# Designing a nanobody against a Maribacter DUF1569 protein

A histidine sits on a helical face of the DUF1569 domain-containing protein from an unclassified Maribacter, among acidic side chains and a patch of phenylalanine, valine and leucine. Here a script makes substitutions in a nanobody directed at that face, each step starting from the best version so far, the working design. All structures and changes in binding are computed predictions, and none has been measured.

Target sequence: MSEKEIHDFFDRIDTLAANTKPMFGKMNVNQMICHCTDQIRLALNTIRAEEYGGLTSKEVMVLSSAGKTVPVAKGLGQVEGGGTQPTHFRNDVVLLKQHILEFSQLDNDFVCGPHPYFGQLNKAKWTRITEYHLNYHLSQFNV

Starting nanobody: QVQLQESGGGLVQPGGSLRLSCAASGTDLKIYLEGWYRQAPGKERELVASIYLGNRTKYAESVEGRFTISRDNVKNTLYLQMNSLKPEDTAMYYCRDRIFNSWGQGTQVTVSS

Modelled complex:
Amino acid sequence: MSEKEIHDFFDRIDTLAANTKPMFGKMNVNQMICHCTDQIRLALNTIRAEEYGGLTSKEVMVLSSAGKTVPVAKGLGQVEGGGTQPTHFRNDVVLLKQHILEFSQLDNDFVCGPHPYFGQLNKAKWTRITEYHLNYHLSQFNV
Amino acid sequence: QVQLQESGGGLVQPGGSLRLSCAASGTDLKIYLEGWYRQAPGKERELVASIYLGNRTKYAESVEGRFTISRDNVKNTLYLQMNSLKPEDTAMYYCRDRIFNSWGQGTQVTVSS
């Protein structure tokens, strides 16, 4: 993730307030922040999903290219009470930003955790997924 | 919570130099002191200099070649060396942390003969 991309994501995140409403979907803004953090934690190999391979990579790519929601990995669904639980909004934003920085500063040969649907990915591929995922959810909240 | 304290401003003649410091305190968490901004009376706050994670720097065109930004991550301190100062550099100078989205209270720089 380039330095310009990090700053651009931080600027978008910084426009969010604790009461910002989504344009679609069931997550509140705090849940969305924690959801984005959990995807980075999967890449960092600091958390695991409950299930892997529930969709093929082709199925995920078809959903993504159609602009449709890819199902959240089992055990990580915020609306179902899974994943990293929201705390104070400002603290959860700090944690997300710190995860973005930590991931971005990893060496290209860092051994990332597996993706629940794509399996083993190198840092470059995880980076593209993370950029897409952040853009998707920030856009979901009109920022 | 993080607290940012700017210092090193003052009154200087055109052509003079100043070195600004921004010290961060109040947290054990990592912060990201990304740059210096300034605001002259009646104007909008503008970016002066940025320092990125890999220590790559970027400057506003009006200060390039005259100002140098640096960061000490051990001390959580950001610096701005300002050389060849001009009256148009007169402003309140602020540092910024991107993690907590925090600003300091500012330090005044006045360049006047």

Numbering runs sequentially along each chain, not by an antibody scheme. In the starting model, the binder's first loop, CDR1, meets the histidine, target His7. CDR2 lies by target Glu3, while CDR3 reaches target Asp11 and Asp14 and the hydrophobic patch of Phe10, Val94 and Leu101.

Step 1. Problem: Binder Tyr52 rests against target Glu3 and His7, and binder Ile99 against target Phe10, Val94, Lys97, Gln98 and Leu101. What does p.Tyr52Val + p.Ile99Phe do? Solution: It brings a predicted gain and becomes the working design. Val52 touches only Glu3, while Phe99 keeps the isoleucine's partners and adds a backbone hydrogen bond to Lys97. The ring may fill the hydrophobic patch better, though either substitution could be responsible.

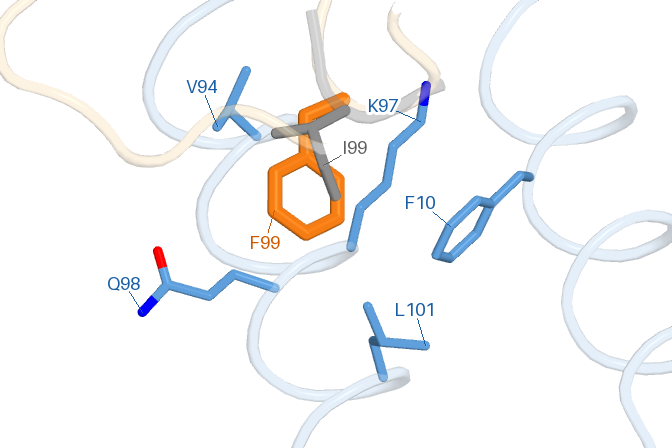
Binder p.Ile99Phe, old side chain gray and new orange, with target Phe10, Val94, Lys97, Gln98 and Leu101 in blue. Only one of the repeated predictions is pictured each time, with dashes for its possible hydrogen bonds; the discussion ignores those that don't recur across predictions.

Step 2. Problem: Binder Ile31 has no lasting contact, while binder Phe99 covers the hydrophobic patch. How does p.Ile31Thr + p.Phe99Val fare? Solution: The predicted loss is large. The binder shifts, Thr31 grazes target Gln98, and Val99 no longer reaches target Phe10 or Leu101. With these neighbors, valine probably leaves the patch poorly covered.

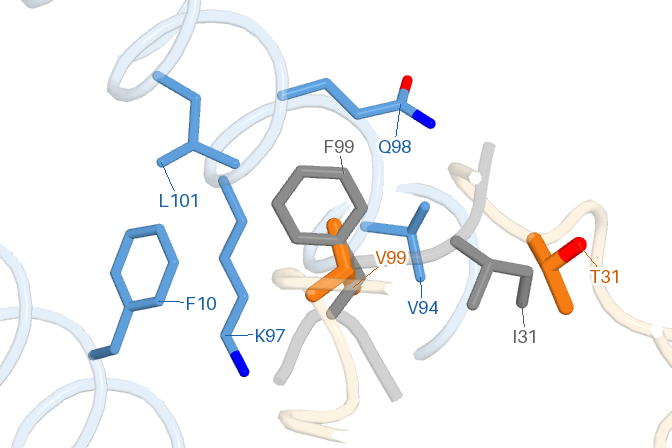
Binder p.Ile31Thr + p.Phe99Val with target Phe10, Val94, Gln98 and Leu101.

Step 3. Problem: Binder Leu29 touches target Asn91 and Val94, binder Lys30 and Arg98 form salt bridges with target Glu102 and Asp11 respectively, and binder Phe99 covers the patch. What follows from p.Leu29Gln + p.Lys30Met + p.Arg98Ile + p.Phe99Tyr? Solution: A large predicted loss follows, and the binder cannot be placed reliably. Removing positive charges that face acidic residues is a plausible cause, among several.

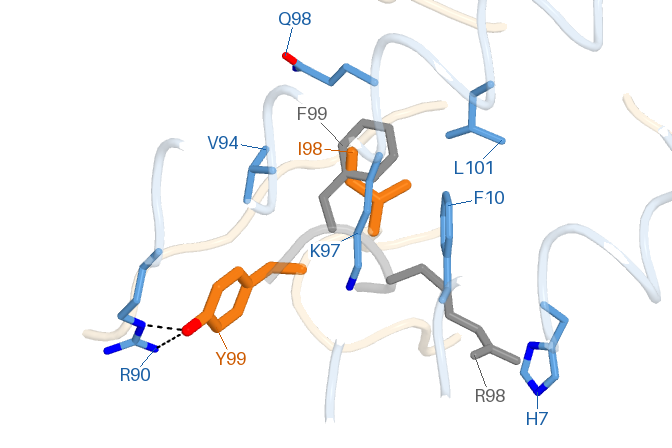
Binder p.Arg98Ile + p.Phe99Tyr with target His7, Phe10, Val94 and Leu101.

Step 4. Problem: Binder Tyr32 hydrogen-bonds to target His7 and leans on Phe10 and Leu101, while binder Lys58 pairs with target Glu3. What about p.Tyr32Asn + p.Lys58Leu? Solution: This gives a large predicted loss, with no dependable binding geometry. Asparagine lacks the ring's surface and leucine has no charge, and apparently nothing in this version compensates.

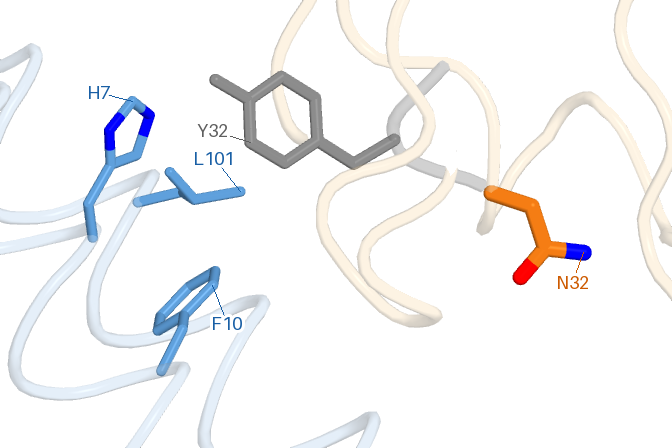
Binder p.Tyr32Asn with target His7, Phe10 and Leu101.

Step 5. Problem: Binder Tyr32 bonds to target His7, and binder Leu53 meets target Glu3, Ile6 and Gln105. Binder Phe100 and Asn101 touch target Val94 and Asp14 respectively. How does p.Tyr32Asp + p.Leu53Ile + p.Phe100His + p.Asn101Gln turn out? Solution: It ends in a large predicted loss and an uncertain pose. An aspartate beside hydrophobic residues may be costly to bury, but its effect is not isolated.

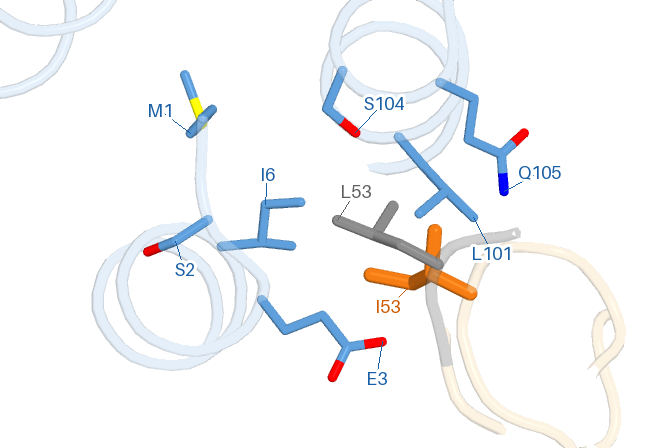
Binder p.Leu53Ile with target Glu3, Ile6, Leu101 and Gln105.

Step 6. Problem: Binder Lys30 pairs with target Glu102, and binder Glu34, Leu53 and Asn101 lie against target His7, Ile6 and Asp14 respectively. What comes of p.Lys30Gln + p.Glu34Met + p.Leu53Glu + p.Asn101Val? Solution: The prediction is a large loss, without a trustworthy pose. Glutamine cannot keep the salt bridge, and Glu53 would put negative charge near target Glu3, so both may contribute.

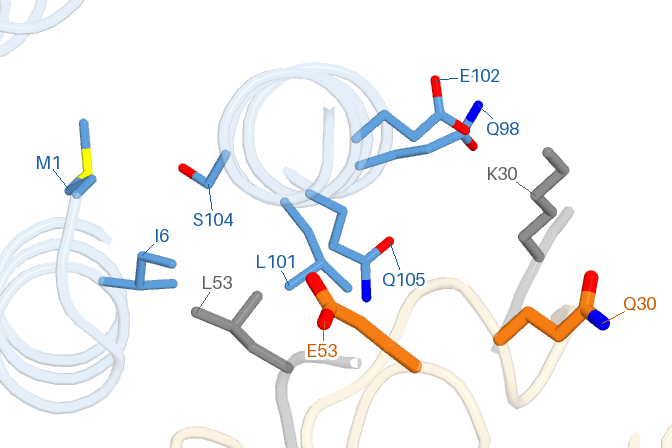
Binder p.Lys30Gln + p.Leu53Glu, overlaid on the earlier pose, with target Ile6, Gln98, Glu102 and Gln105.

Step 7. Problem: Binder Tyr32 and Phe99 share the hydrophobic patch, binder Val52 touches target Glu3, and binder Arg98 pairs with target Asp11. What is the effect of p.Tyr32Gly + p.Val52Arg + p.Arg98Asn + p.Phe99Glu? Solution: A large loss is predicted, and no convincing complex emerges. Replacing both rings, one with a charged group, probably leaves little to cover the patch.

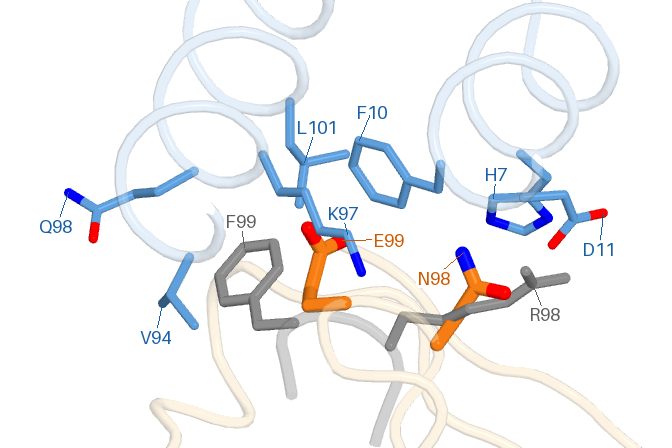
Binder p.Arg98Asn + p.Phe99Glu, overlaid on the earlier pose, with target His7, Phe10, Asp11 and Val94.

Step 8. Problem: Binder Tyr32 and Phe99 both contact target Phe10 and Leu101, while binder Val52 and Lys58 meet target Glu3. Where does p.Tyr32Asn + p.Val52Leu + p.Lys58Leu + p.Phe99Val lead? Solution: It leads to a predicted gain, and all four enter the working design. The pose shifts: Leu52 settles on target Leu101, which Asn32 only brushes, while Leu58 meets target Glu3 and Val99 meets target Val94. The unchanged binder Leu33 now lies against target His7, Phe10 and Leu101, apparently taking over from the rings. Three of these substitutions featured in the losses of steps 2 and 4, so their effect seems to depend on their company.

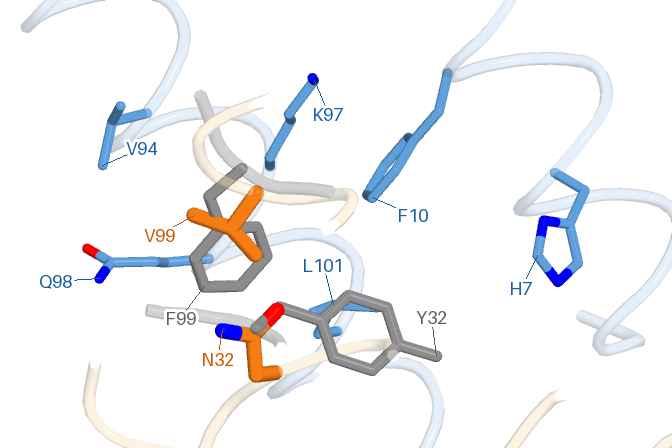
Binder p.Tyr32Asn + p.Phe99Val with target His7, Phe10, Val94 and Leu101.

Step 9. Problem: Binder Arg56 forms a salt bridge with target Glu3 and hydrogen-bonds to the backbone of target Met1 and Ser104. Binder Thr57 just reaches that glutamate. What does p.Arg56Gln + p.Thr57Lys change? Solution: The result is a predicted loss. Both new residues merely skim Glu3, suggesting that a positive charge moved one place along cannot replace arginine's bonding network.

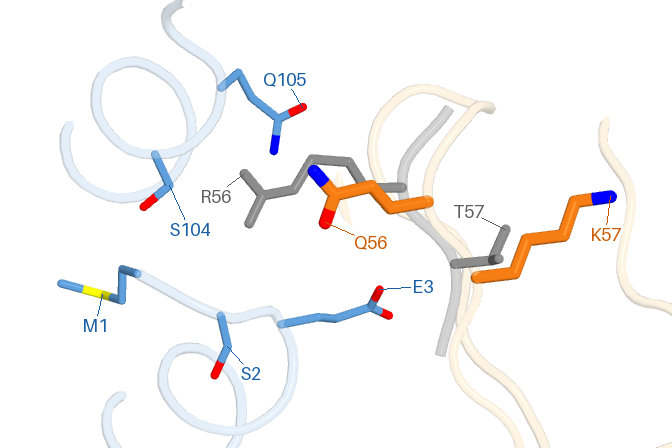
Binder p.Arg56Gln + p.Thr57Lys with target Met1, Glu3 and Ser104.

Step 10. Problem: Binder Arg98 contacts target His7, Phe10 and Lys97 and pairs with Asp11 and Asp14, while binder Phe100 rests on target Val94. How does p.Arg98Lys + p.Phe100Val compare? Solution: It shows a large predicted loss. Val100 still meets Val94 and Lys98 keeps most partners, but the Asp14 bridge disappears, as does binder Leu33's packing. Lysine's compact charged tip may not span both acids as arginine's broad guanidinium group does, though the valine could also matter.

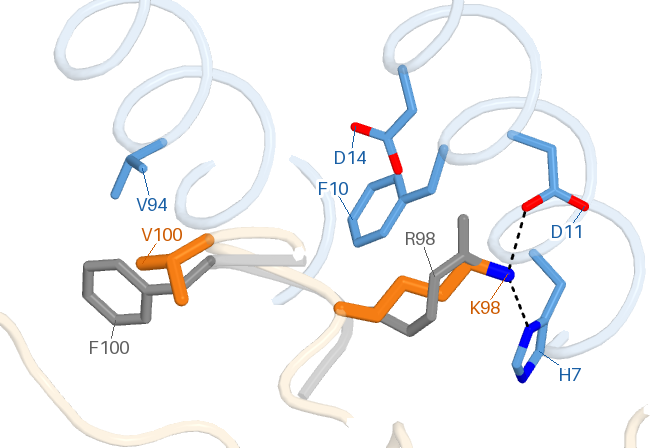
Binder p.Arg98Lys + p.Phe100Val with target His7, Asp11, Asp14 and Val94.

Step 11. Problem: Binder Ile31 lightly touches target Gln98 and Leu101, and binder Leu52 presses on the latter. What happens with p.Ile31Asn + p.Leu52Pro? Solution: There is a large predicted loss. Asn31 finds no stable partner, and Pro52 meets target Glu3 instead. Less hydrophobic cover for Leu101 is a likely cost, and proline may also constrain the loop.

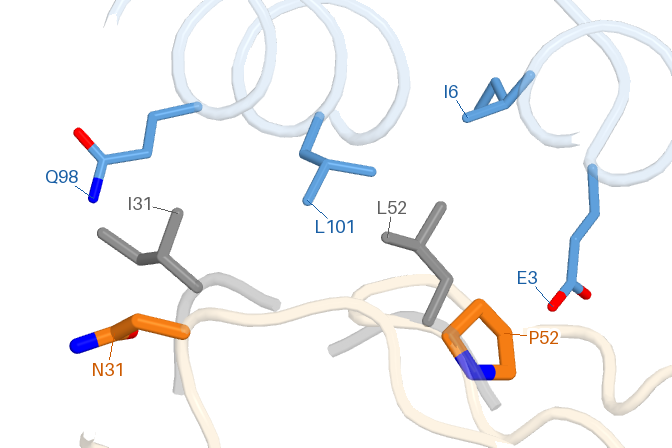
Binder p.Ile31Asn + p.Leu52Pro with target Glu3, Ile6, Gln98 and Leu101.

Step 12. Problem: Binder Leu33, Ser50 and Arg98 surround target His7, the last two through hydrogen bonds, and binder Leu53 touches target Gln105. What does p.Leu33Glu + p.Ser50Asp + p.Leu53His + p.Arg98Phe bring? Solution: It brings a large predicted loss and leaves the binder's position unresolved. Adding acids while removing an arginine probably suits this acidic helix poorly.

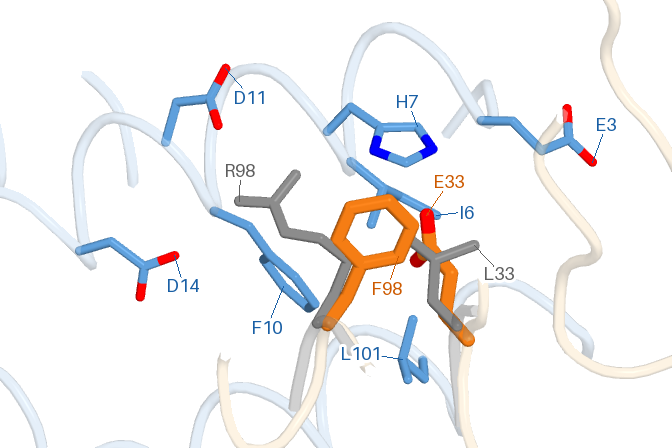
Binder p.Leu33Glu + p.Arg98Phe, overlaid on the earlier pose, with target His7, Phe10, Asp11 and Asp14.

Step 13. Problem: Binder Asp28 has no regular partner, and binder Ile31 grazes target Gln98 and Leu101. How does p.Asp28Thr + p.Ile31Asp fare? Solution: Predicted binding is essentially unchanged, and the working design stays as it is. Thr28 remains free and Asp31 only brushes Leu101, so both positions seem peripheral in this version.

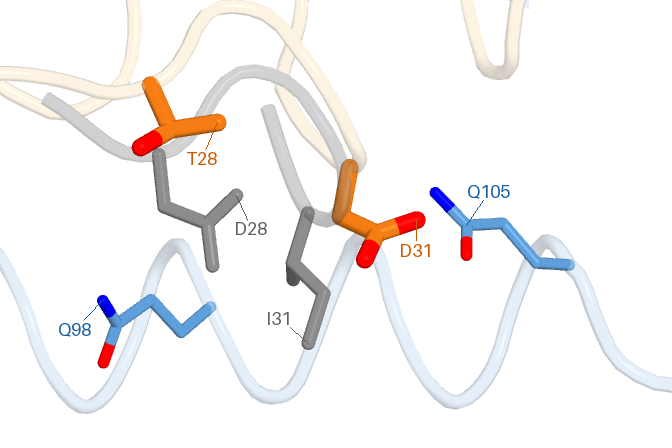
Binder p.Asp28Thr + p.Ile31Asp with target Gln98 and Gln105.

Step 14. Problem: Binder Thr57 skims target Glu3, and binder Phe100 lies on target Val94. What comes of p.Thr57Ile + p.Phe100Tyr? Solution: A predicted gain carries both into the working design. Ile57 has no lasting contact, while Tyr100 keeps Val94 and adds a backbone hydrogen bond to target Arg90. Binder Val99 also picks up target Lys97. CDR3 may be better seated, but neither substitution is tested alone.

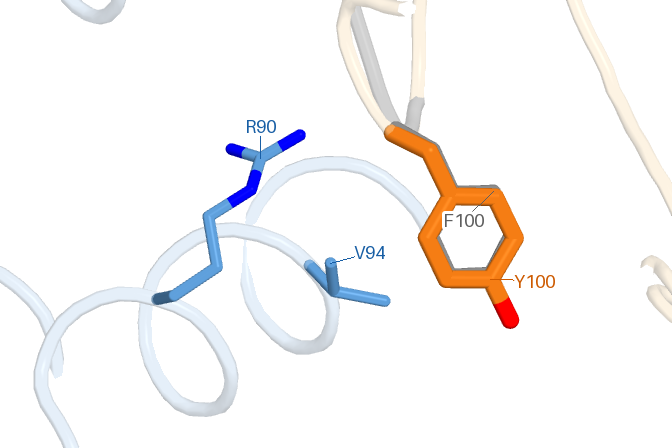
Binder p.Phe100Tyr with target Arg90 and Val94.

Step 15. Problem: Binder Leu29 rests on target Gln98, and binder Asn32 just reaches target Leu101. What does p.Leu29Phe + p.Asn32Ser do? Solution: The pair produces a large predicted loss. Phe29 and Ser32 touch those same partners only faintly, and binder Leu33 loses target His7, Phe10 and Leu101. The cost may therefore be indirect, through a rearranged CDR1.

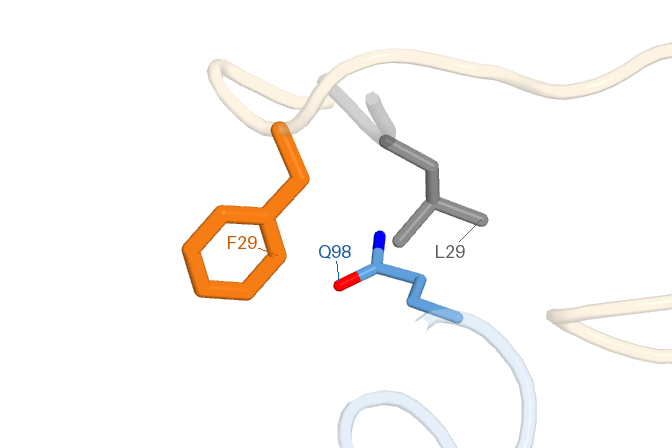
Binder p.Leu29Phe with target Gln98, the old binder overlaid on the new pose.

Step 16. Problem: Binder Ile31 now sits against target Leu101 and Gln105, and binder Leu58 against target Glu3. What about p.Ile31Leu + p.Leu58Ile? Solution: Exchanging these isomers gives a large predicted loss. Ile58 keeps Glu3, but Leu31 hardly reaches Leu101. Packing also lapses between binder Arg98 and target His7, and between binder Val99 and target Lys97. Side-chain branching may matter, though these modest changes do not fully explain the size of the loss.

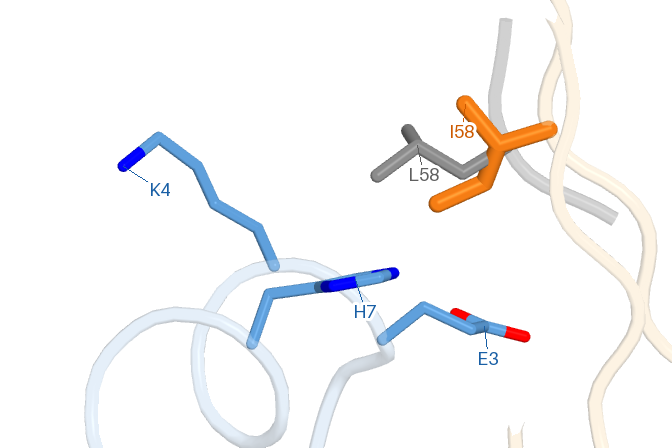
Binder p.Leu58Ile with target Glu3, Lys4 and His7.

Step 17. Problem: Binder Val99 contacts target Val94 and Lys97, and binder Asn101 touches target Asp14. How does p.Val99Gln + p.Asn101Arg turn out? Solution: The predicted loss is large, and the binder has no reliable placement. Arginine could in principle pair with Asp14, but its bulk, or a polar glutamine beside Val94, may unsettle CDR3.

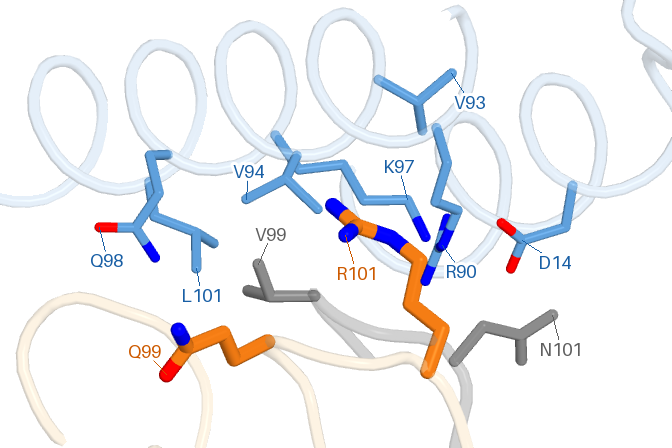
Binder p.Val99Gln + p.Asn101Arg, overlaid on the earlier pose, with target Asp14, Val94 and Lys97.

Step 18. Problem: Binder Leu29 and Leu58 touch target Gln98 and Glu3 respectively. Binder Arg96 forms a salt bridge with target Asp14, which binder Asn101 also contacts. What follows from p.Leu29Gln + p.Leu58Phe + p.Arg96Asn + p.Asn101Tyr? Solution: A large predicted loss comes with a different pose. Gln29 and Asn96 lack steady partners, Phe58 lands on target Val94 and Gln98, and Tyr101 on target Gly83 and Thr84. Losing the salt bridge may help dislodge the binder.

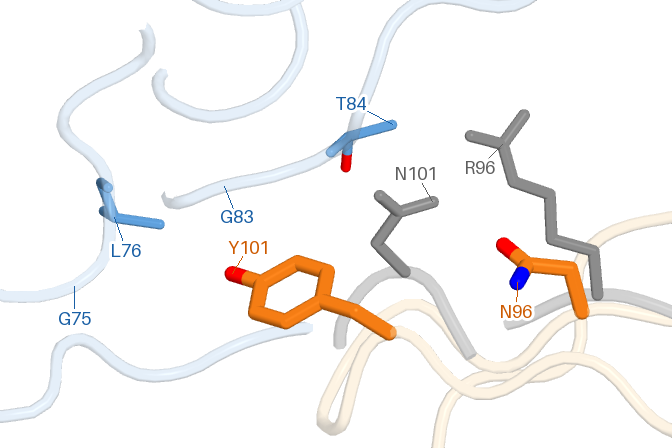
Binder p.Arg96Asn + p.Asn101Tyr with target Gly75, Leu76, Gly83 and Thr84, the old binder overlaid on the new pose.

The best design overall comes from step 14 and represents a large predicted gain over the start. It accumulates steps 1, 8 and 14, for a net change of p.Tyr32Asn + p.Tyr52Leu + p.Thr57Ile + p.Lys58Leu + p.Ile99Val + p.Phe100Tyr.

Final nanobody: QVQLQESGGGLVQPGGSLRLSCAASGTDLKINLEGWYRQAPGKERELVASILLGNRILYAESVEGRFTISRDNVKNTLYLQMNSLKPEDTAMYYCRDRVYNSWGQGTQVTVSS

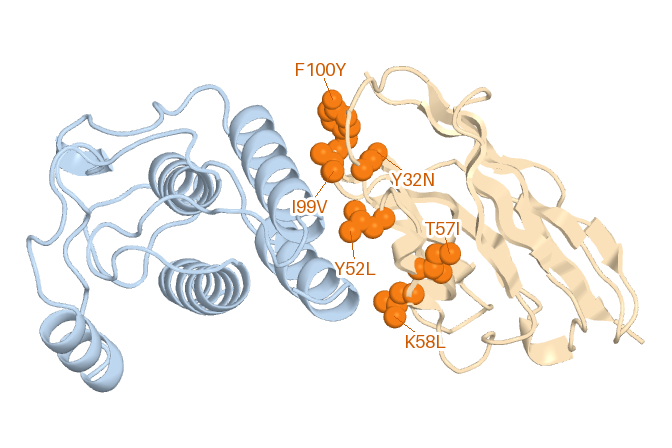
The final complex, target pale blue and binder pale orange, with side chains that differ from the start as orange spheres.

For this target, the predictions favor a hydrophobic center flanked by arginines. In the center, binder Leu33 covers target His7, Phe10 and Leu101, while binder Ile31 and Leu52 supply aliphatic surface for target Leu101 and Gln105. The histidine also takes hydrogen bonds from binder Ser50 and Arg98. Target Val94 is served by a small hydrophobic residue and an aromatic one, binder Val99 and Tyr100. On the flanks, binder Arg56 engages target Glu3 and nearby backbone, binder Arg98 spans target Asp11 and Asp14, and binder Arg96 shares the latter.

The predictions disfavor replacing those arginines, putting charged or polar groups onto the hydrophobic patch, and changes that pull binder Leu33 away. Even conservative exchanges deserve caution. Because every step combines substitutions, these preferences are inferences tied to a pose: the models favor giving up the rings at binder positions 32 and 99 only when other hydrophobic side chains cover the patch in their place.